The target was a DUF7674 domain-containing protein from Bacillota, and the sequence used may be just one domain of it.

Target sequence: MIRFNEFINSMEDFFPETRDTIDIALSESMGEMDTIVIEDIIMPKVISLLRKNEDKEKLTSLFGYFEDVVEQADDYLSDIFAITVLEILGNTEEDLNVAKIYMGRCTAKKQREADIDIGRIID

The binder was a nanobody (VHH) of 120 residues.

Starting sequence: EVQLVESGGGLVQAGGSLRLSCAASGFTVSTYPMYWYRQAPGKEREWVAAIYPGGSTSYADSVKGRFTISRDNSKNTVYLQMNSLKPEDTAVYYCNVRLLPDGVGLTDYWGQGTQVTVSS

Computed backbone of the complex, before any changes:
Amino acid sequence: MIRFNEFINSMEDFFPETRDTIDIALSESMGEMDTIVIEDIIMPKVISLLRKNEDKEKLTSLFGYFEDVVEQADDYLSDIFAITVLEILGNTEEDLNVAKIYMGRCTAKKQREADIDIGRIID
Amino acid sequence: EVQLVESGGGLVQAGGSLRLSCAASGFTVSTYPMYWYRQAPGKEREWVAAIYPGGSTSYADSVKGRFTISRDNSKNTVYLQMNSLKPEDTAVYYCNVRLLPDGVGLTDYWGQGTQVTVSS
């Protein structure tokens, strides 16, 4: 199982400039900042990579890791991932279309489920 | 051509150790997450360990503290050090990478596997 703390460490490895800020925010809370560090610190970096669409190796590696998270996360991380990462990837059609280039099959399925759940797609 | 070749499997007594190797070609192991999976008879293939480009690692709960994934970038090779082996670790062990070949989408590549047998 991949757990929340492992996910954060991996995202800090993908985006080393975020490590100190995220670590401080999480050390000062008892879980209140878990979604906020993903939404406000991590996902702007992910969206920036998608909008540039230049570092294809990093994007391939990142979405390869997201496939792990979708398949191997515990319930807590699975819920957090859907309402932060997948929700934000679905915020604009343009960003989602680029993300779909890199998504694995399980991530793409979970993305569609998340978008249906919040009313973006009628199934 | 992408290839993954596992080696280092064998028969070992419970409590023993083995080191598996995965020699990779057609891509650079330090650029992508690299994985070990295993499949016991009559069971589905299960994730064992991962090593990520930044060097962080993740493990299945059943092997955490006993197994260590590592890589040698100069040999383009990934390793699995297996200590304190138990009979339930008996399986075929597979190396895996996910790559993005043109026009296909994110794709899993597997080696042929190496057998690990732990006797009591």
């Amino acid at each position: 199982m991949i757990r929340f703390n492992e996910f954060i460490n991996s995202m800090e490895d993908f985006f080393p400039e975020t490590r100190d800020t995220i670590d401080i925010a999480l050390s000062e809370s008892m879980g209140e900042m878990d979604t906020i560090v993903i939404e406000d610190i991590i996902m702007p970096k992910v969206i920036s990579l998608l909008r540039k669409n230049e570092d294809k190796e990093k994007l391939t590696s990142l979405f390869g890791y997201f496939e792990d998270v979708v398949e191997q996360a515990d319930d807590y991380l699975s819920d957090i991932f859907a309402i932060t990462v997948l929700e934000i990837l679905g915020n604009t059609e343009e960003d989602l279309n680029v993300a779909k280039i890199y998504m694995g099959r399980c991530t793409a399925k979970k993305q569609r489920e998340a978008d249906i759940d919040i009313g973006r797609i009628i199934d | 051509e992408v290839q993954l070749v596992e080696s280092g499997g064998g028969l070992v007594q419970a409590g023993g150790s083995l080191r598996l190797s995965c020699a990779a070609s057609g891509f650079t192991v330090s650029t992508y997450p690299m994985y070990w999976y295993r499949q016991a008879p009559g069971k589905e293939r299960e994730w064992v360990a991962a090593i990520y480009p930044g060097g962080s690692t993740s493990y299945a709960d059943s092997v955490k503290g006993r197994f260590t994934i590592s890589r040698d970038n100069s040999k383009n090779t990934v390793y699995l050090q297996m200590n304190s082996l138990k009979p339930e670790d008996t399986a075929v062990y597979y190396c895996n990478v996910r790559l993005l070949p043109d026009g296909v989408g994110l794709t899993d590549y597997w080696g042929q596997g190496t057998q690990v047998t732990v006797s009591s």

Numbering runs sequentially along each chain and follows no antibody scheme. The target's site was mostly helical, covering parts of E6 to F14 and E57 to Q72 along with I101 and Y102, and it was bordered by loops at M1 to R3 and at M103 and G104. All structures and binding effects here were computed, not measured, and may be mistaken. Each mutant was built on and compared with the baseline, the best design up to that point.

## Mutant 1: P33S, S58T and G103D

Once P33S, S58T and G103D were introduced, the nanobody became a much weaker binder in the prediction. In the baseline, P33 in CDR1 rested against target S61, S58 in CDR2 grazed target E6, and G103 in CDR3 made no lasting contact. The mutant could not be placed reliably on the target, so its contacts were unknown. Replacing proline or glycine can alter a loop's shape, but no single change could be blamed. The starting design remained the baseline.

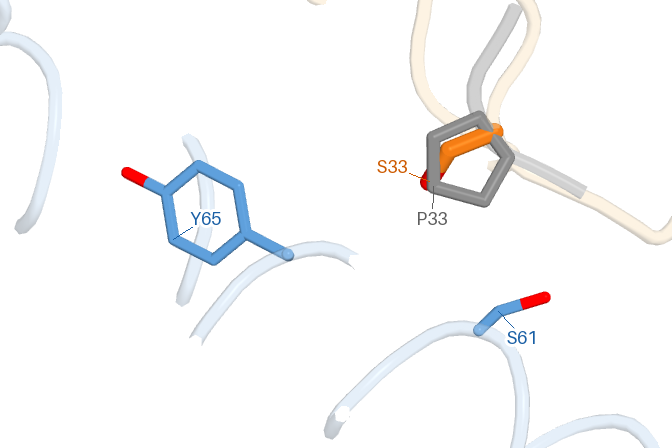
P33S is shown near target S61 and Y65, with the old side chain gray, the new one orange and target residues blue, as in all close-ups. Dashes in these pictures mark polar contacts in a single prediction; the discussion ignores those that don't recur across predictions.

## Mutant 2: L106K

Here L106K sharply lowered predicted binding. L106 in CDR3 had lain against the target loop at M103 and G104, and with lysine no dependable complex emerged. A charged amine is costly to remove from water, so it was probably a poor substitute for leucine's nonpolar contact. Leucine stayed.

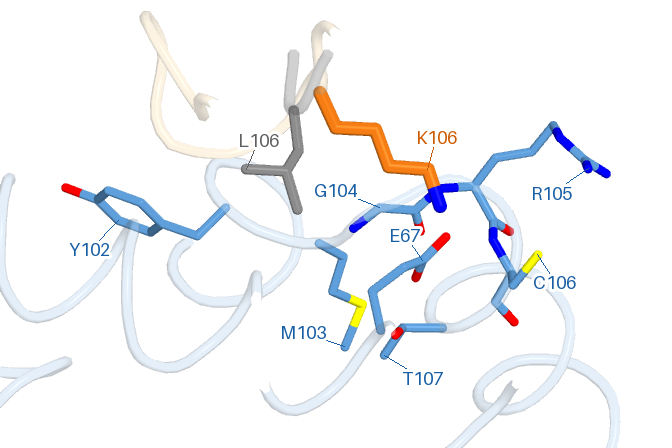
L106K is overlaid on the baseline's pose, near target E67, M103 and G104.

## Mutant 3: L106Y

In terms of predicted binding, L106Y was a large step backward from the baseline. Leucine's fit against target M103 and G104 again gave way to an uncertain placement. Tyrosine is uncharged, so charge could not explain both results at this position. Size and shape may have mattered too, since both replacements reach farther than leucine. The change was dropped.

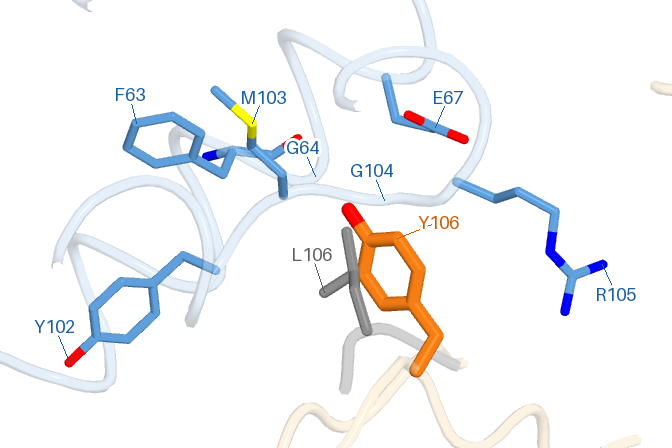
L106Y is shown with target E67, Y102, M103 and G104.

## Mutant 4: T31S

Benchmarked against the baseline, the T31S mutant ranked lower for predicted binding. T31 in CDR1 had packed against target E57 and made a backbone hydrogen bond to target S61. Serine kept the bond but lost the packing. Because serine is threonine without its methyl group, that small nonpolar surface appeared to contribute even beside an acidic residue. Threonine was kept.

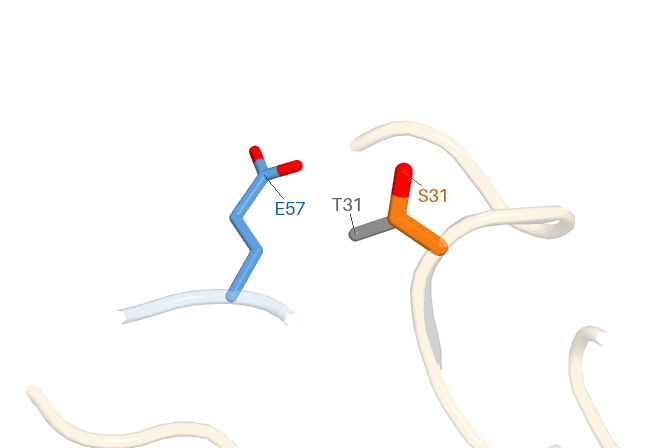
T31S is shown beside target E57.

## Mutant 5: Y35E, Y52G and S58G

With Y35E, Y52G and S58G introduced, the nanobody was predicted to be a far weaker binder. Y35 in CDR1 and Y52 in CDR2 had both hydrogen-bonded to target D68, with Y35 also packing on D68 and Y52 on target Y65. S58 had only brushed target E6. No trustworthy binding arrangement was found for the mutant. Glutamate could have repelled D68, and glycine left no ring to meet Y65, though these effects were not separated. None of the changes was kept.

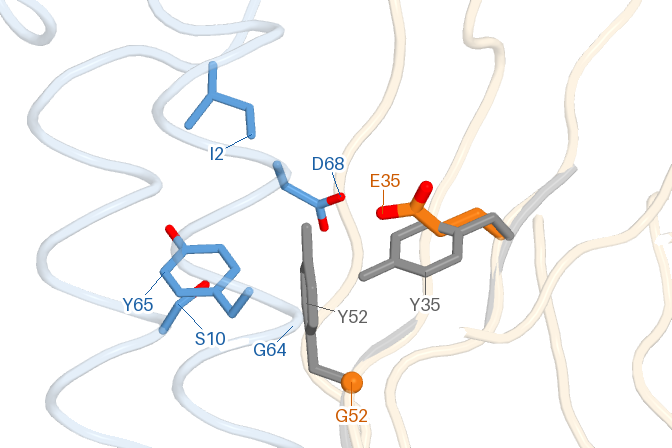
Y35E and Y52G are overlaid on the baseline's pose, near target Y65 and D68.

## Mutant 6: Y32N, G54K and Y59K

Together, Y32N, G54K and Y59K greatly lowered predicted binding. Y32 in CDR1 had leaned on target T60, while G54 and Y59 in CDR2 made only glancing contact with target D13 and M1, respectively. The mutant's position on the target was unresolved. Losing the ring at 32 or crowding the loop at 54 were possible causes, neither tested alone. The baseline was unchanged.

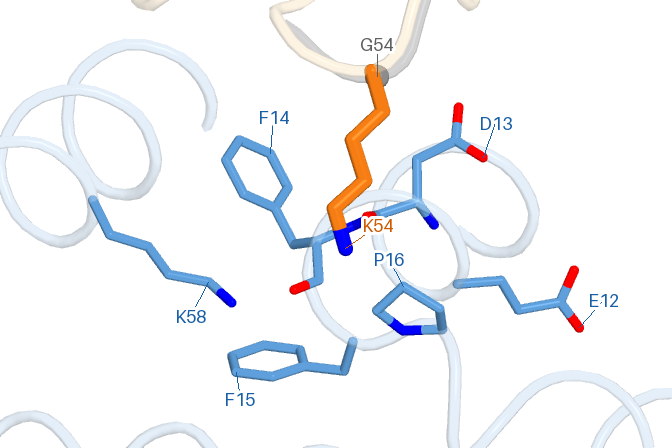
G54K is overlaid on the baseline's pose, near target E12, D13 and F14.

## Mutant 7: Y32L, R98F and L106F

For predicted binding, the combination of Y32L, R98F and L106F was a major step backward. R98 in CDR3 had formed salt bridges with target D68 and E71, packed on E67 and hydrogen-bonded to the backbone of G64. Y32 had met target T60, and L106 the target's M103 and G104. No convincing complex was obtained. Phenylalanine can supply neither arginine's charge nor its hydrogen bonds, a plausible handicap on this acidic helix, but the accompanying changes could also have been responsible. All were discarded.

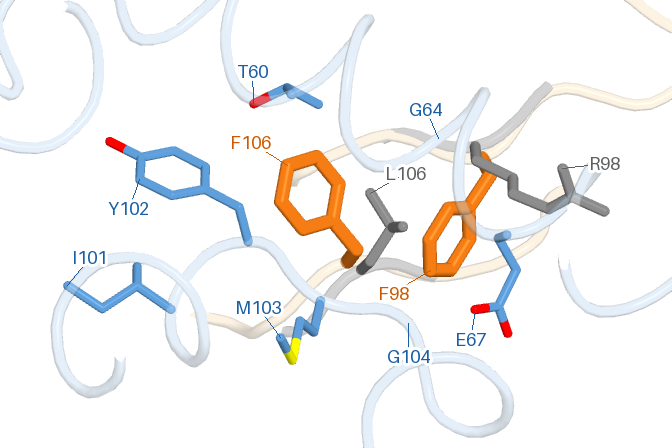
R98F and L106F are overlaid on the baseline's pose, near target G64, E67, M103 and G104.

## Mutant 8: L99G

Compared with the baseline, the L99G mutant ranked far lower for predicted binding. L99 in CDR3 had scarcely reached target T60, yet the glycine version had no well-defined placement. So small a contact did not explain the result. Leucine may have supported the loop between binder R98 and L100, which glycine would make more flexible. L99 was retained.

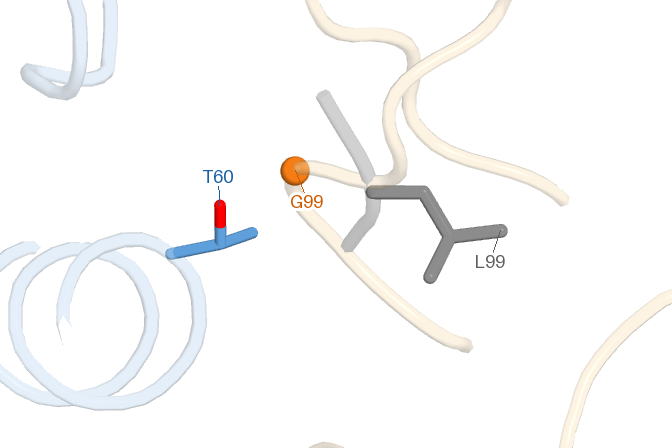
L99G is overlaid on the baseline's pose, near target T60.

## Mutant 9: Y35H, Y52F and S58D

Once Y35H, Y52F and S58D were in place, the nanobody became a much weaker binder by prediction. The mutant gave no reliable structure with the target. Rings remained at 35 and 52, but the tyrosine hydroxyls suited to bonding with target D68 were gone. S58D also added a negative charge where serine had skimmed target E6. Either effect could have hurt, and the set was not carried forward.

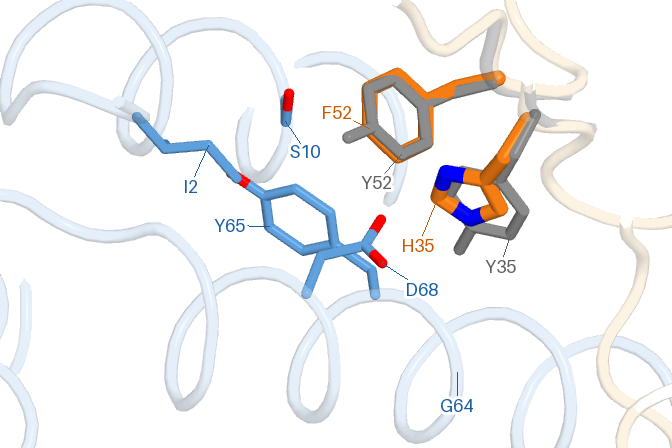
Y52F and Y35H are overlaid on the baseline's pose, near target Y65 and D68.

## Mutant 10: L106R

Here L106R lowered computed binding by a wide margin. As with lysine and tyrosine, the contact with target M103 and G104 was replaced by a complex too uncertain to interpret. All these side chains are longer than leucine and have polar ends, which suggested that the spot suited a compact, nonpolar group. Leucine again stayed.

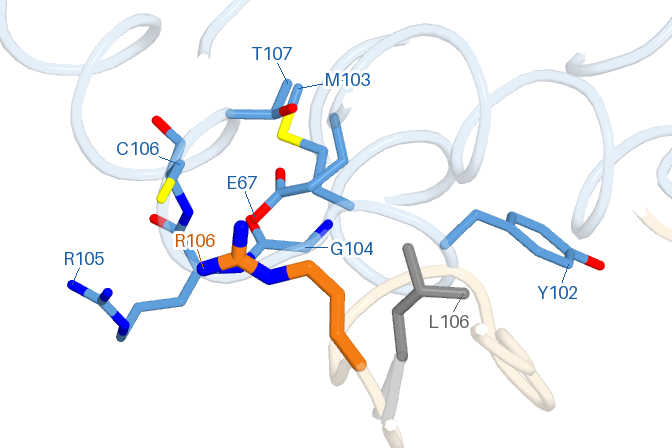
L106R is overlaid on the baseline's pose, near target E67, M103 and G104.

## Mutant 11: S58T, V104S and T107V

In terms of predicted binding, S58T, V104S and T107V together were a step backward. T58 packed against target E6, which serine had only grazed. In CDR3, S104 lightly touched target I101 where valine had made no stable contact, and position 107 stayed out of contact. Binder G105 also gained a backbone-to-backbone hydrogen bond with I101. These added contacts did not account for the decline, a reminder that more contact need not mean a better design. The baseline stood.

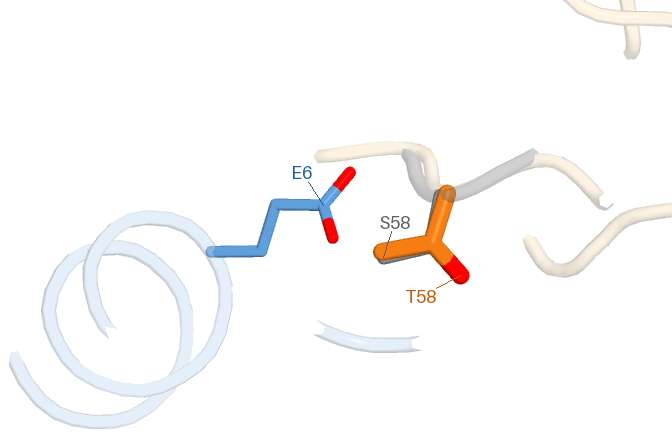
S58T is shown beside target E6.

## Mutant 12: P33N, S56Y and Y59R

Benchmarked against the baseline, the mutant with P33N, S56Y and Y59R ranked far higher for predicted binding. N33 preserved proline's packing on target S61 and added a hydrogen bond to its backbone, something proline's side chain cannot do. In CDR2, Y56 gave up serine's hydrogen bond to target D13 but spread its ring over target E6, N9 and S10. R59 remained peripheral, just reaching target M1 and now E6.

Elsewhere, binder P53 came to rest on S61, and framework K64 lost its salt bridge with target E6. The new hydrogen bond and broader packing plausibly outweighed the losses, but the credit belonged to the set. All three changes entered the new baseline.

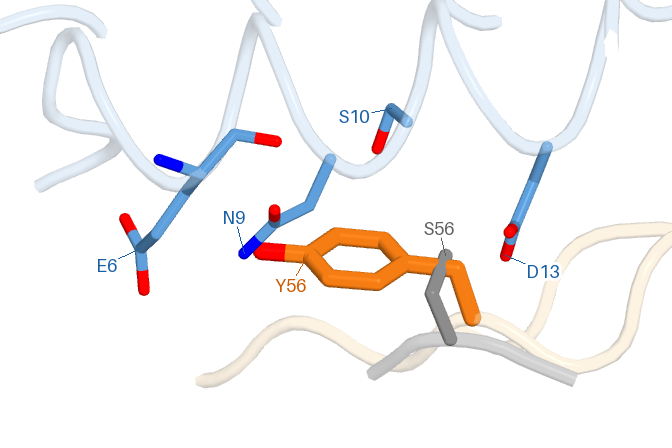
S56Y is shown with target E6, N9, S10 and D13.

## Mutant 13: L100P

Once L100P was introduced, the nanobody became a far weaker binder in the model. L100 in CDR3 had packed against target T60, I101 and Y102, whereas proline reached only T60. Binder R98 also lost its packing on target E67. Proline was probably too short to span this largely nonpolar patch, and its constrained backbone may have disturbed the loop. Leucine was kept.

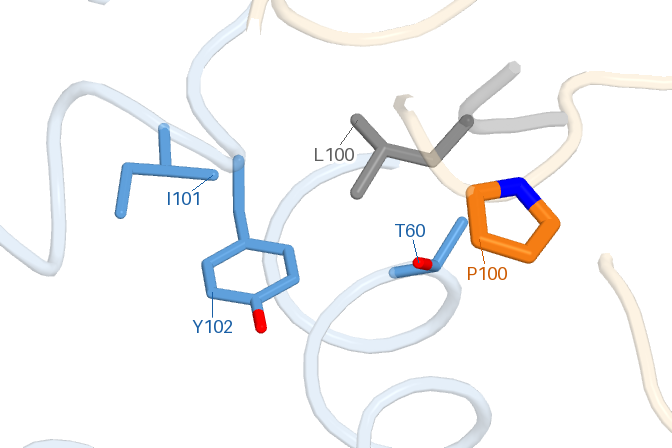
L100P is shown with target T60, I101 and Y102.

## Mutant 14: Y56F

Here Y56F raised predicted binding. Tyrosine had lain against target E6, N9 and S10, while phenylalanine kept S10 and shifted to D13, F14 and Y65. Without a hydroxyl needing water or a bonding partner, the ring presumably settled more easily against the target's aromatic side chains. This change was made alone, so the gain could be assigned to it, and F56 joined the baseline.

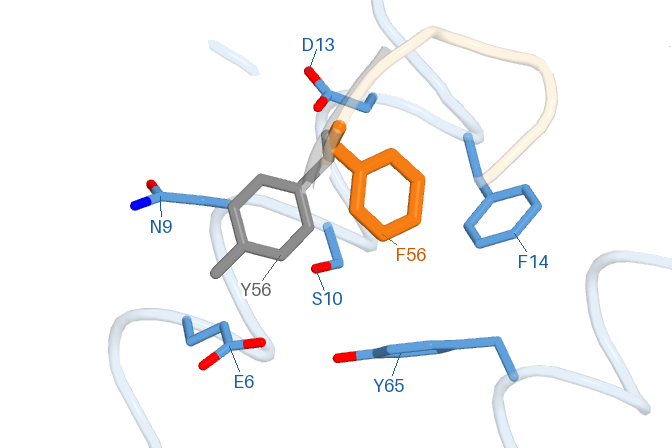
Y56F is shown with target E6, N9, S10, D13, F14 and Y65.

## Mutant 15: Y52M, L99H and L100Y

As for predicted binding, Y52M, L99H and L100Y made a large step backward from the baseline. No credible placement was found. Methionine lacked the ring and hydroxyl with which Y52 had engaged target Y65 and D68. Histidine replaced a leucine that only skirted target T60, and tyrosine added bulk where L100 had met T60, I101 and Y102. Their separate effects were unknown, and none was adopted.

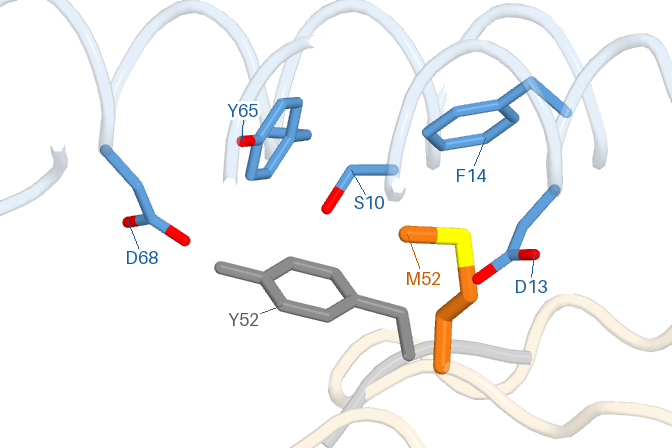
Y52M is shown near target F14, Y65 and D68.

## The resulting design and its site

The best design was mutant 14, which differed from the start by P33N, S56F and Y59R. It was predicted to bind far better than the start, with a confidently modelled interface.

Final sequence: EVQLVESGGGLVQAGGSLRLSCAASGFTVSTYNMYWYRQAPGKEREWVAAIYPGGFTSRADSVKGRFTISRDNSKNTVYLQMNSLKPEDTAVYYCNVRLLPDGVGLTDYWGQGTQVTVSS

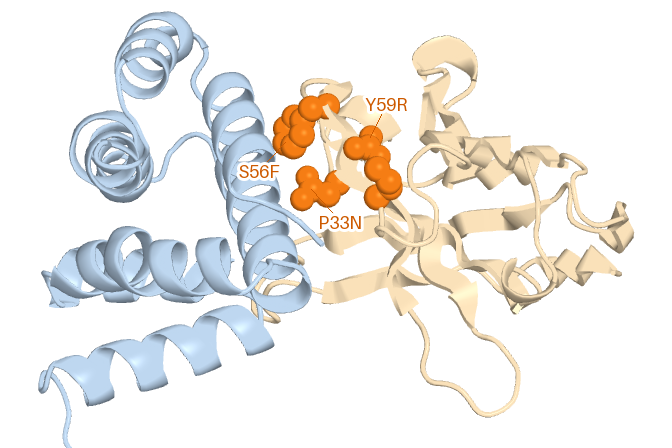
The whole final complex is shown with the target pale blue, the binder pale orange and side chains that differ from the start as orange spheres.

The predictions favored a polar center flanked by nonpolar packing. At the center, target D68 received hydrogen bonds from binder Y35 and Y52 and a salt bridge from R98, while N33 hydrogen-bonded to target S61. This pointed to hydrogen-bond donors and a positive charge at these positions, although each was changed only in combination.

On the flanks, single changes favored phenylalanine over tyrosine at binder 56, against target F14 and Y65. They also favored leucine at 100 against T60, I101 and Y102, leucine at 106 against M103 and G104, and threonine at 31 against E57. Further support came from binder Y32 on target E57 and T60, S58 bonding to E6, and the framework, where W47 met Q72 and D61 paired with R3.

The predictions argued against long polar or bulky aromatic side chains at 106, proline at 100, glycine at 99 and serine at 31, and, less directly, against removing the groups that bonded to target D68.